# Side-chain swaps at a nanobody interface with penicillin-binding protein 2B

The target is penicillin-binding protein 2B from Lactobacillus helveticus.

Target sequence: MTVAQASAKAKKIGLNLVKIGEKDKITAQGIKSGEKLESGDKIFVYTSGKINCPDMKGWSFNDLHQFSDVSGVKLSIKGTETVASQSVAKGTELKSGEKIKVNLKE

Starting nanobody, numbered sequentially along the chain: QVQLQESGGGLVQAGGSLRLSCAGSGRTSSIRVMAWFRQAPGKEREFVSSIHLPSGYTVYRDSVKGRFTIARDNAANAVYLQMNSLKPEDTAVYYCAAFDRSGREKYWGQGTQVTVSS

All structures and binding effects described here are computed, not measured.

## The edges of CDR3 and CDR2

Round 1 puts aspartate in place of Gly103 in the binder's CDR3, which is predicted to hinder binding. Glycine only grazes target Ser60, and the variant cannot be placed reliably on the target, so contacts do not explain the loss. The starting design remains the reference, the best design so far.

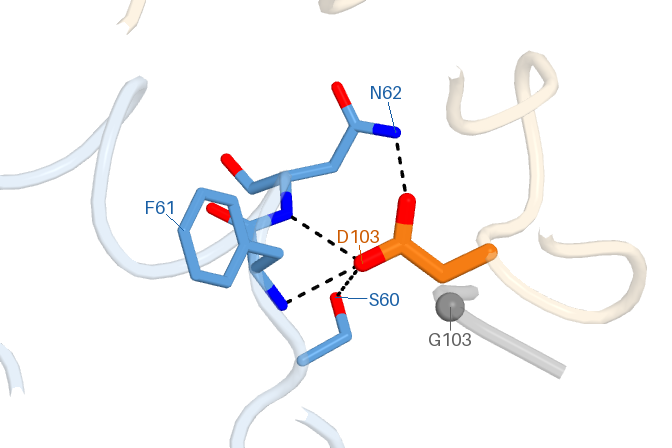
Aspartate in place of Gly103 near target Ser60, Phe61 and Asn62, with the old residue gray, the new one orange and target residues blue. Each close-up shows one of several predicted models, with close polar atoms joined by dashes; the text follows the consensus of the predictions, so the two can differ.

Round 2 tries glutamate in place of Ser55 in CDR2, which confers diminished predicted binding relative to the reference. Serine lightly touches target Lys32 and Asp69, whereas the variant has no dependable pose. Added bulk or repulsion from Asp69 may be responsible, and serine stays.

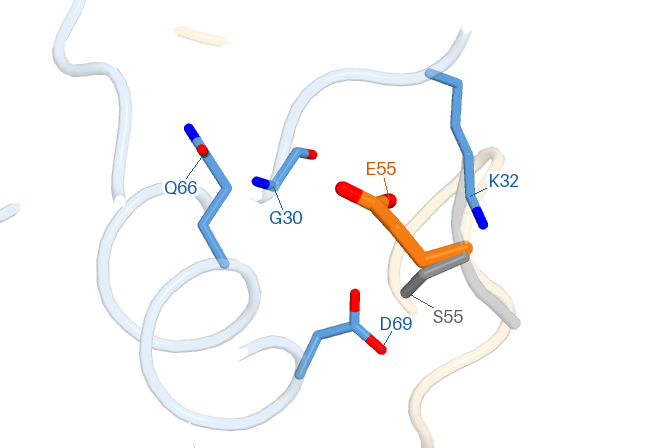
Glutamate in place of Ser55, overlaid on the earlier pose beside target Lys32, Gln66 and Asp69.

In round 3, where aspartate stands in place of Pro54, the binder's computed affinity slips. Proline brushes target Lys32 and Glu35, and the variant's placement is uncertain. Aspartate could loosen a turn that proline stiffens, or repel Glu35. The swap is dropped.

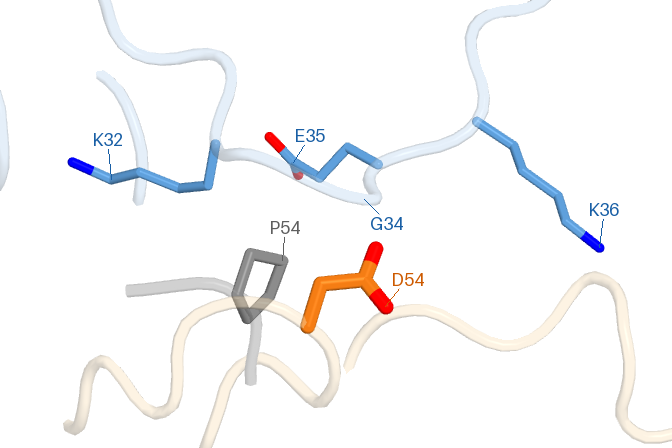
Aspartate in place of Pro54, with target Lys32, Glu35 and Lys36.

## The target helix and the Glu35–Asp41 loop

With glutamine in place of Val33 in CDR1, modelled binding holds roughly steady in round 4. Valine rests against Phe61, Asn62 and His65 of the target helix. Glutamine keeps Phe61 and reaches target Thr80, hydrogen bonding to its backbone, while binder Arg101 loses a salt bridge to target Glu38. Gains and losses appear to cancel, and valine is retained.

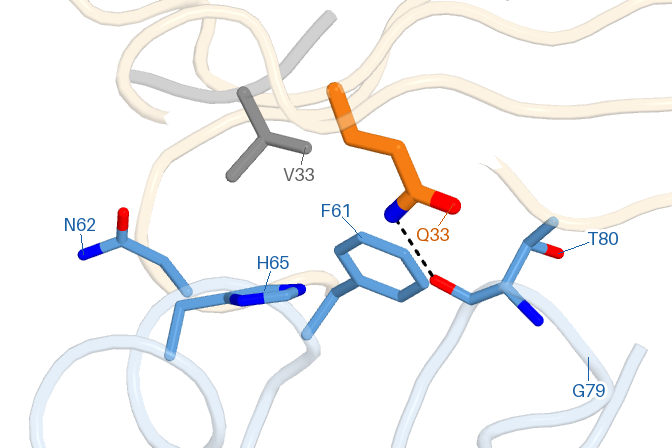
Glutamine in place of Val33, with target Phe61, Asn62, His65 and Thr80.

The round 5 form, with threonine in place of Arg101 in CDR3, is expected to grip the target less tightly. Arginine forms salt bridges with target Glu38 and Asp41 and hydrogen bonds to the Lys36 backbone, while its own backbone bonds to Ser60. No convincing pose emerges with threonine, which presumably lacks the reach and charge for this acidic loop. Arginine stays.

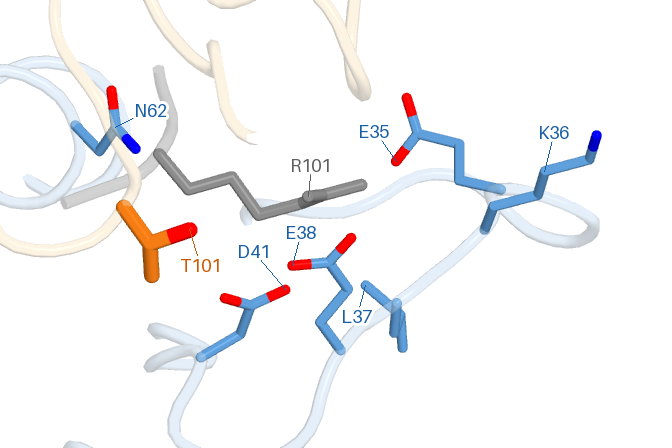
Threonine in place of Arg101, with target Lys36, Glu38 and Asp41.

Round 6 combines tyrosine in place of Val33 with aspartate in place of Tyr57, and the pair hinders predicted binding. Both original residues lie against the target helix, Tyr57 at Ser68 and Asp69. The variant's pose is unresolved. Crowding at position 33 and repulsion from Asp69 are both plausible, but cannot be separated, and neither swap is kept.

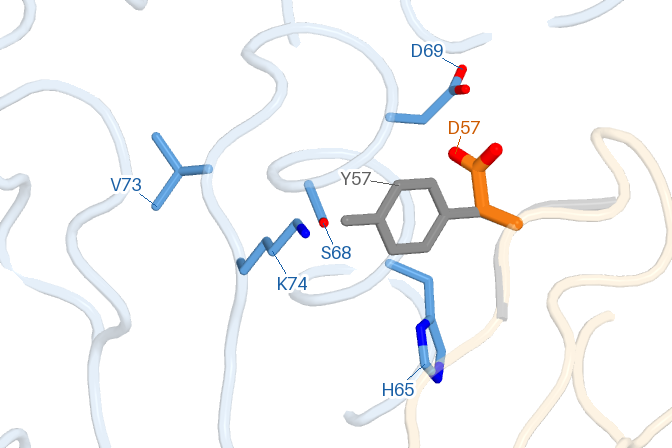
Aspartate in place of Tyr57, overlaid on the earlier pose beside target His65, Ser68 and Asp69.

## CDR2 opposite target Lys32, His65 and Asp69

Round 7 introduces serine in place of Val33 and tyrosine in place of Ser55. Judged against the reference, they confer diminished computed binding. The variant lacks a trustworthy pose, so either the loss of valine's nonpolar contact with the helix or the bulk at position 55 could be at fault. Both swaps are discarded.

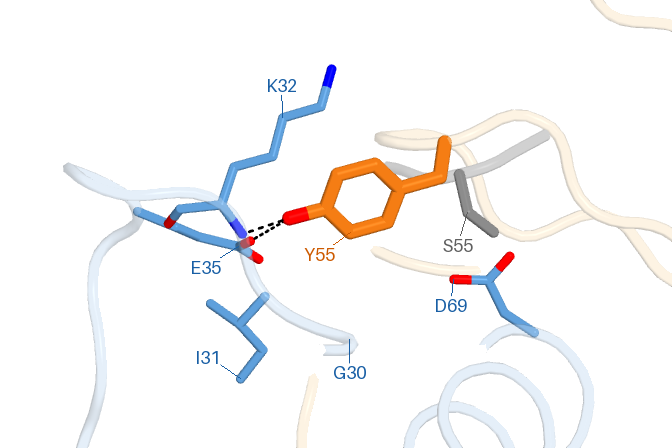
Tyrosine in place of Ser55, with target Lys32, Glu35 and Asp69.

Where round 8 puts tryptophan in place of Ser55, predicted affinity slips. Serine's light contact with target Lys32 and Asp69 gives way to an uncertain placement, and the reference stands. A residue that makes little contact does not necessarily have room beside it for a large ring.

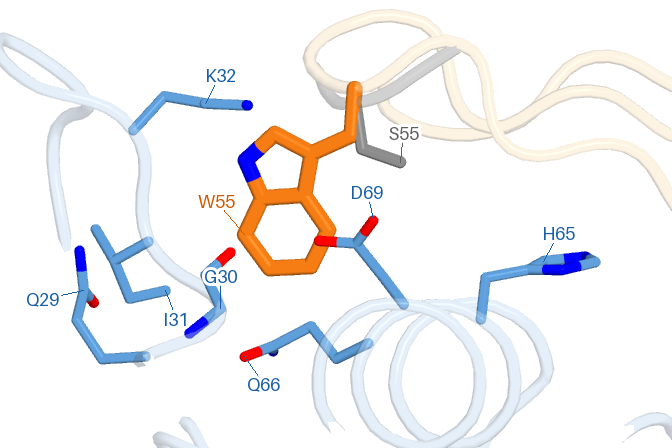
Tryptophan in place of Ser55, overlaid on the earlier pose beside target Lys32, His65 and Asp69.

With tyrosine in place of Ser55 as the only swap, modelled binding weakens in round 9. Again no reliable pose is found, so this swap alone could account for round 7. Glutamate, tryptophan and tyrosine all fare worse than the retained serine, suggesting that the position needs a small side chain.

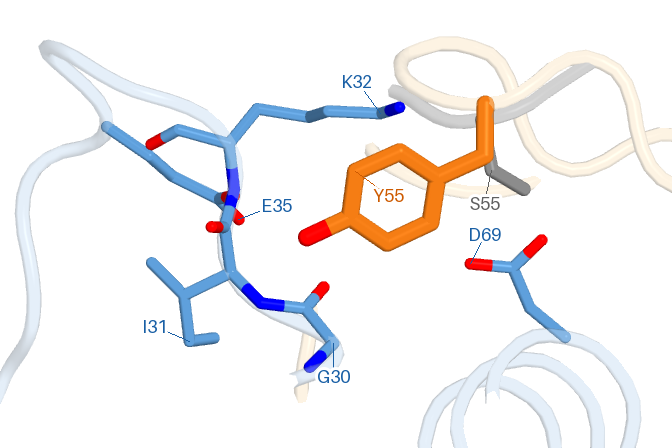
Tyrosine in place of Ser55, overlaid on the earlier pose beside target Lys32, Glu35 and Asp69.

The round 10 binder, with tyrosine in place of Ser50, is predicted to grip less tightly. Serine hydrogen bonds to target His65, whereas the variant has no well-defined position on the target. A bulky ring probably cannot fit where the short hydroxyl side chain meets the helix, and serine is kept.

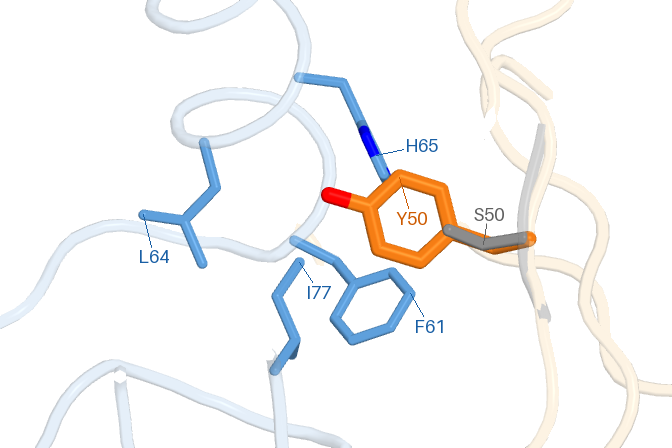
Tyrosine in place of Ser50, overlaid on the earlier pose beside target Phe61, His65 and Ile77.

In round 11, asparagine in place of Tyr57 greatly helps predicted binding. Tyrosine leans on target Ser68 and Asp69. Asparagine still meets Asp69 and hydrogen bonds to target His65 through both its backbone and its side chain, while binder Pro54 settles against target Glu35. The smaller, neutral amide may let CDR2 sit closer to the target. This variant becomes the reference.

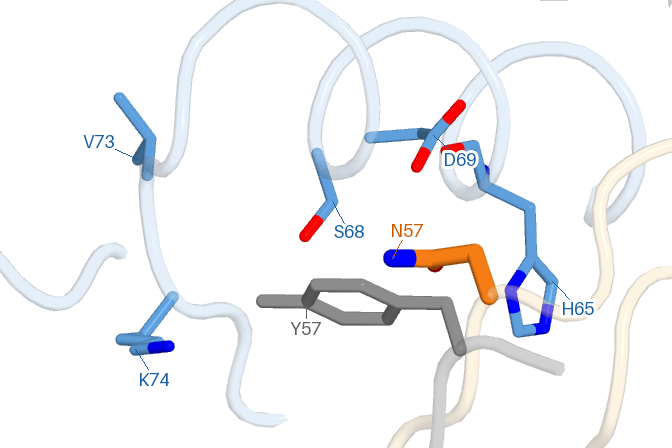
Asparagine in place of Tyr57, with target His65, Ser68 and Asp69.

## CDR3 at target Phe61 and Thr80

Round 12 puts tyrosine in place of Phe99, which confers improved computed binding over the reference. Phenylalanine contacts target Phe61. Tyrosine preserves that contact, lies against target Thr80 and hydrogen bonds to its backbone, and binder Ser50 also gains contact with Phe61. The hydroxyl seems to add a polar anchor without sacrificing aromatic packing. The swap is carried forward.

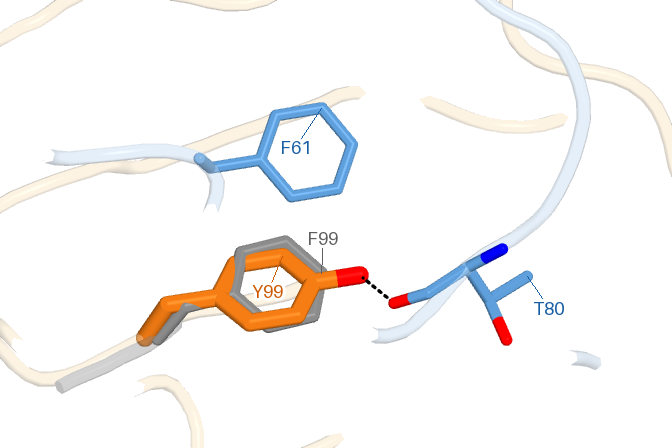
Tyrosine in place of Phe99, with target Phe61 and Thr80.

## The CDRs around target Glu35 and Asp41

Where round 13 sets tyrosine in place of Arg32 and arginine in place of Gly103, the binder's predicted affinity climbs. In the reference, Arg32 only skims target Glu35, Lys36 and Asn62, whereas tyrosine rests on Glu35 and hydrogen bonds to the Lys36 backbone. Gly103 grazes target Ser60, and Arg103 finds no lasting partner.

Binder His52 moves its hydrogen bond from target Asn62 to Glu35, and binder Pro54 and Ser55 close against target Lys32. In CDR3, Tyr99 loses its packing against target Thr80, and Arg101 its backbone bond to Ser60. The contacts point toward Tyr32, although the effects of the two swaps are not separated. Both enter the reference.

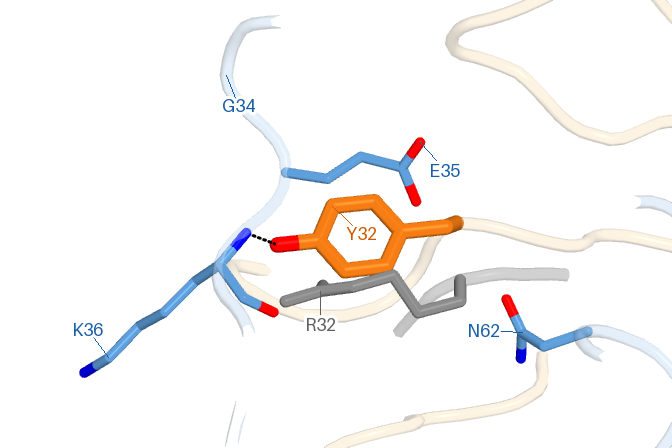
Tyrosine in place of binder Arg32, with target Glu35, Lys36 and Asn62.

With glycine in place of Tyr32, modelled binding weakens sharply in round 14. The ring's contacts with target Glu35 and Lys36 vanish, leaving a faint touch on Asn62. Binder His52 also loses its bond to Glu35, and Pro54 and Ser55 release target Lys32. Tyrosine, which is retained, may therefore help to position CDR2.

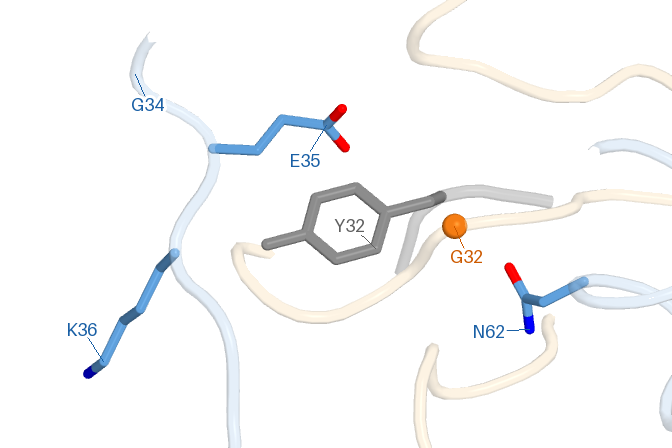
Glycine in place of binder Tyr32, with target Glu35, Lys36 and Asn62.

The round 15 form, with lysine in place of Tyr32, is expected to grip far less tightly. Lysine scarcely reaches target Glu35 and Asn62, and tyrosine's bond to the Lys36 backbone is gone. Binder His52 and Ser55 lose their respective contacts with target Glu35 and Lys32, while binder Arg104 approaches the like charge of target Lys42. Positive charge seems a poor substitute for the ring and hydroxyl, so tyrosine stays.

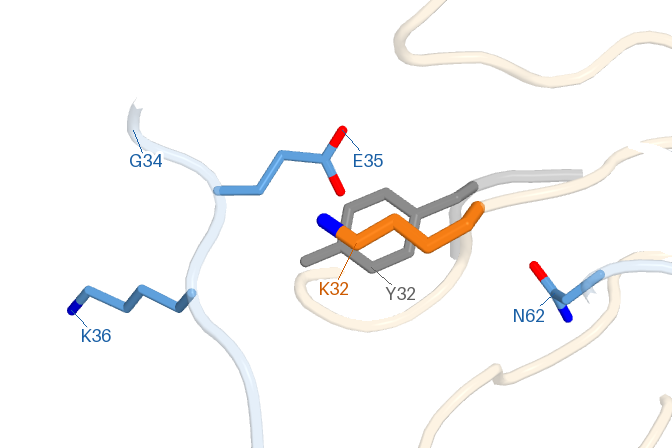
Lysine in place of binder Tyr32, with target Glu35, Lys36 and Asn62.

Round 16 pairs arginine in place of Tyr32 with tyrosine in place of Arg104, which together hinder predicted binding. Arg32 trades tyrosine's contacts for a salt bridge with target Glu35 and packing against Asn62. Arg104 only skirts target Ser39 to Asp41, and Tyr104 makes no stable contact. Binder Arg101 gains a salt bridge to target Glu38, but His52 switches from Glu35 back to Asn62, and Pro54 and Ser55 leave target Lys32. Losing Tyr32 is a likely cause, though the second swap may contribute. Neither is kept.

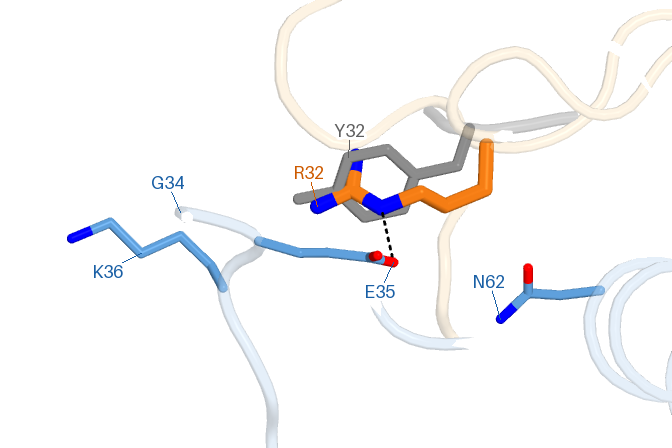
Arginine in place of binder Tyr32, with target Glu35, Lys36 and Asn62.

In round 17, phenylalanine in place of Arg101 confers greatly diminished computed binding relative to the reference. The ring still lies against target Asp41 and Asn62, but cannot reproduce arginine's salt bridges to Glu35 and Asp41 or its bond to the Lys36 backbone. Binder Tyr32 and His52 lose their hold on Glu35, as does binder Phe37 on target Phe61. New contacts from binder His52 to Asn62 and from Tyr99 to target Thr80 apparently do not compensate. As with threonine, charge and hydrogen bonding seem to be what is missing, and arginine remains.

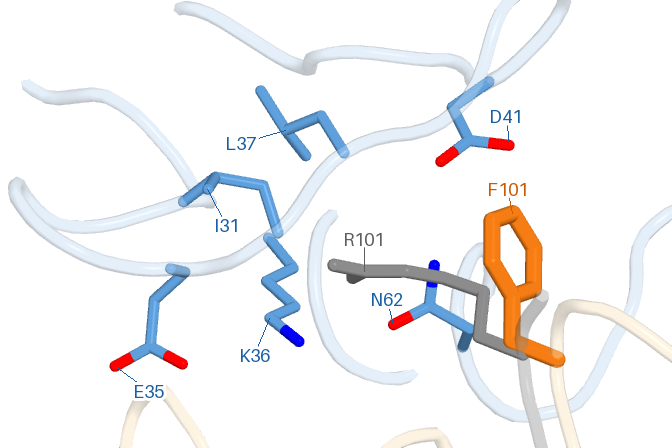
Phenylalanine in place of Arg101, with target Glu35, Lys36, Asp41 and Asn62.

Where round 18 puts glutamine in place of Ile51 and asparagine in place of Ser102, predicted affinity slips. Either residue at position 51 hardly meets target His65, while position 102 exchanges packing against target Glu38 for a hydrogen bond to Asp41. Binder His52 shifts from target Glu35 to Asn62, and binder Val33 and Phe37 lose contact with Asn62 and Phe61, respectively. These losses may outweigh the new bonds, but neither swap can be singled out, and both are dropped.

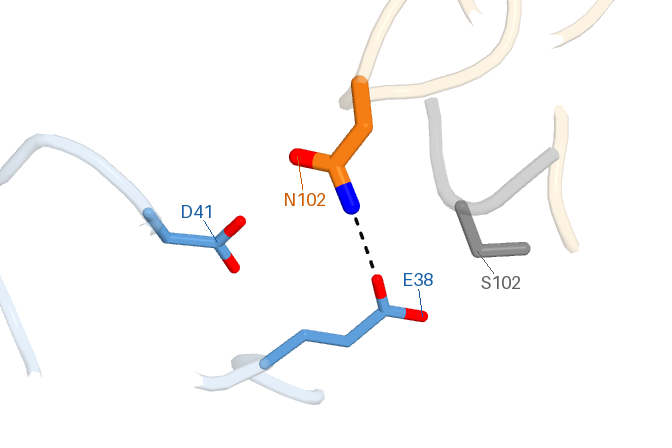
Asparagine in place of Ser102, with the old binder overlaid on the new pose beside target Glu38 and Asp41.

## The whole interface

The best design comes from round 13 and is predicted to bind far better than the start, with a confidently modelled interface. It carries tyrosine in place of Arg32, asparagine in place of Tyr57, tyrosine in place of Phe99 and arginine in place of Gly103.

Final sequence: QVQLQESGGGLVQAGGSLRLSCAGSGRTSSIYVMAWFRQAPGKEREFVSSIHLPSGNTVYRDSVKGRFTIARDNAANAVYLQMNSLKPEDTAVYYCAAYDRSRREKYWGQGTQVTVSS

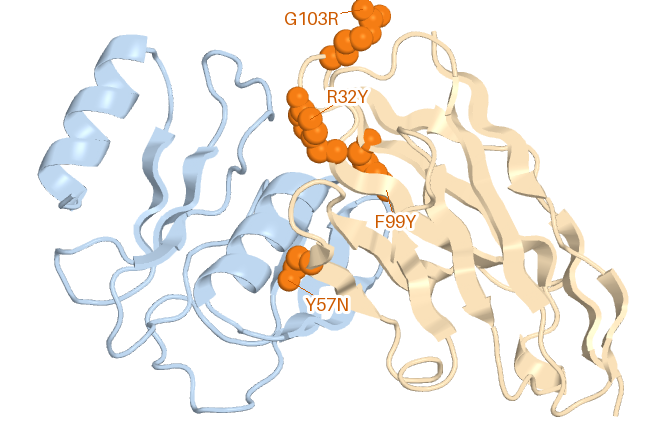
The final complex, with the target pale blue, the binder pale orange and the side chains that differ from the start as orange spheres.

The predictions favor a binder that surrounds target Phe61 with nonpolar and aromatic side chains, here Val33, Phe37, Phe47 and Tyr99, and offers target His65 compact hydrogen-bonding partners, Ser50 and Asn57. At the target's acidic loop they favor arginine at binder position 101, pairing with Glu35 and Asp41. Tyrosines suit binder positions 32 and 99, where each combines ring packing with a bond to the target backbone. Binder Lys106 and Asp62 add salt bridges to target Glu81 and Lys99, though their importance is untested.

The predictions argue against bulk at binder positions 50 and 55, acidic residues at 54, 55 and 103, and any of the tested replacements for Tyr32 or Arg101. Extra salt bridges are no guarantee of improvement. What this target appears to want is side chains that fit the available space and form hydrogen bonds while leaving the neighboring loops in contact.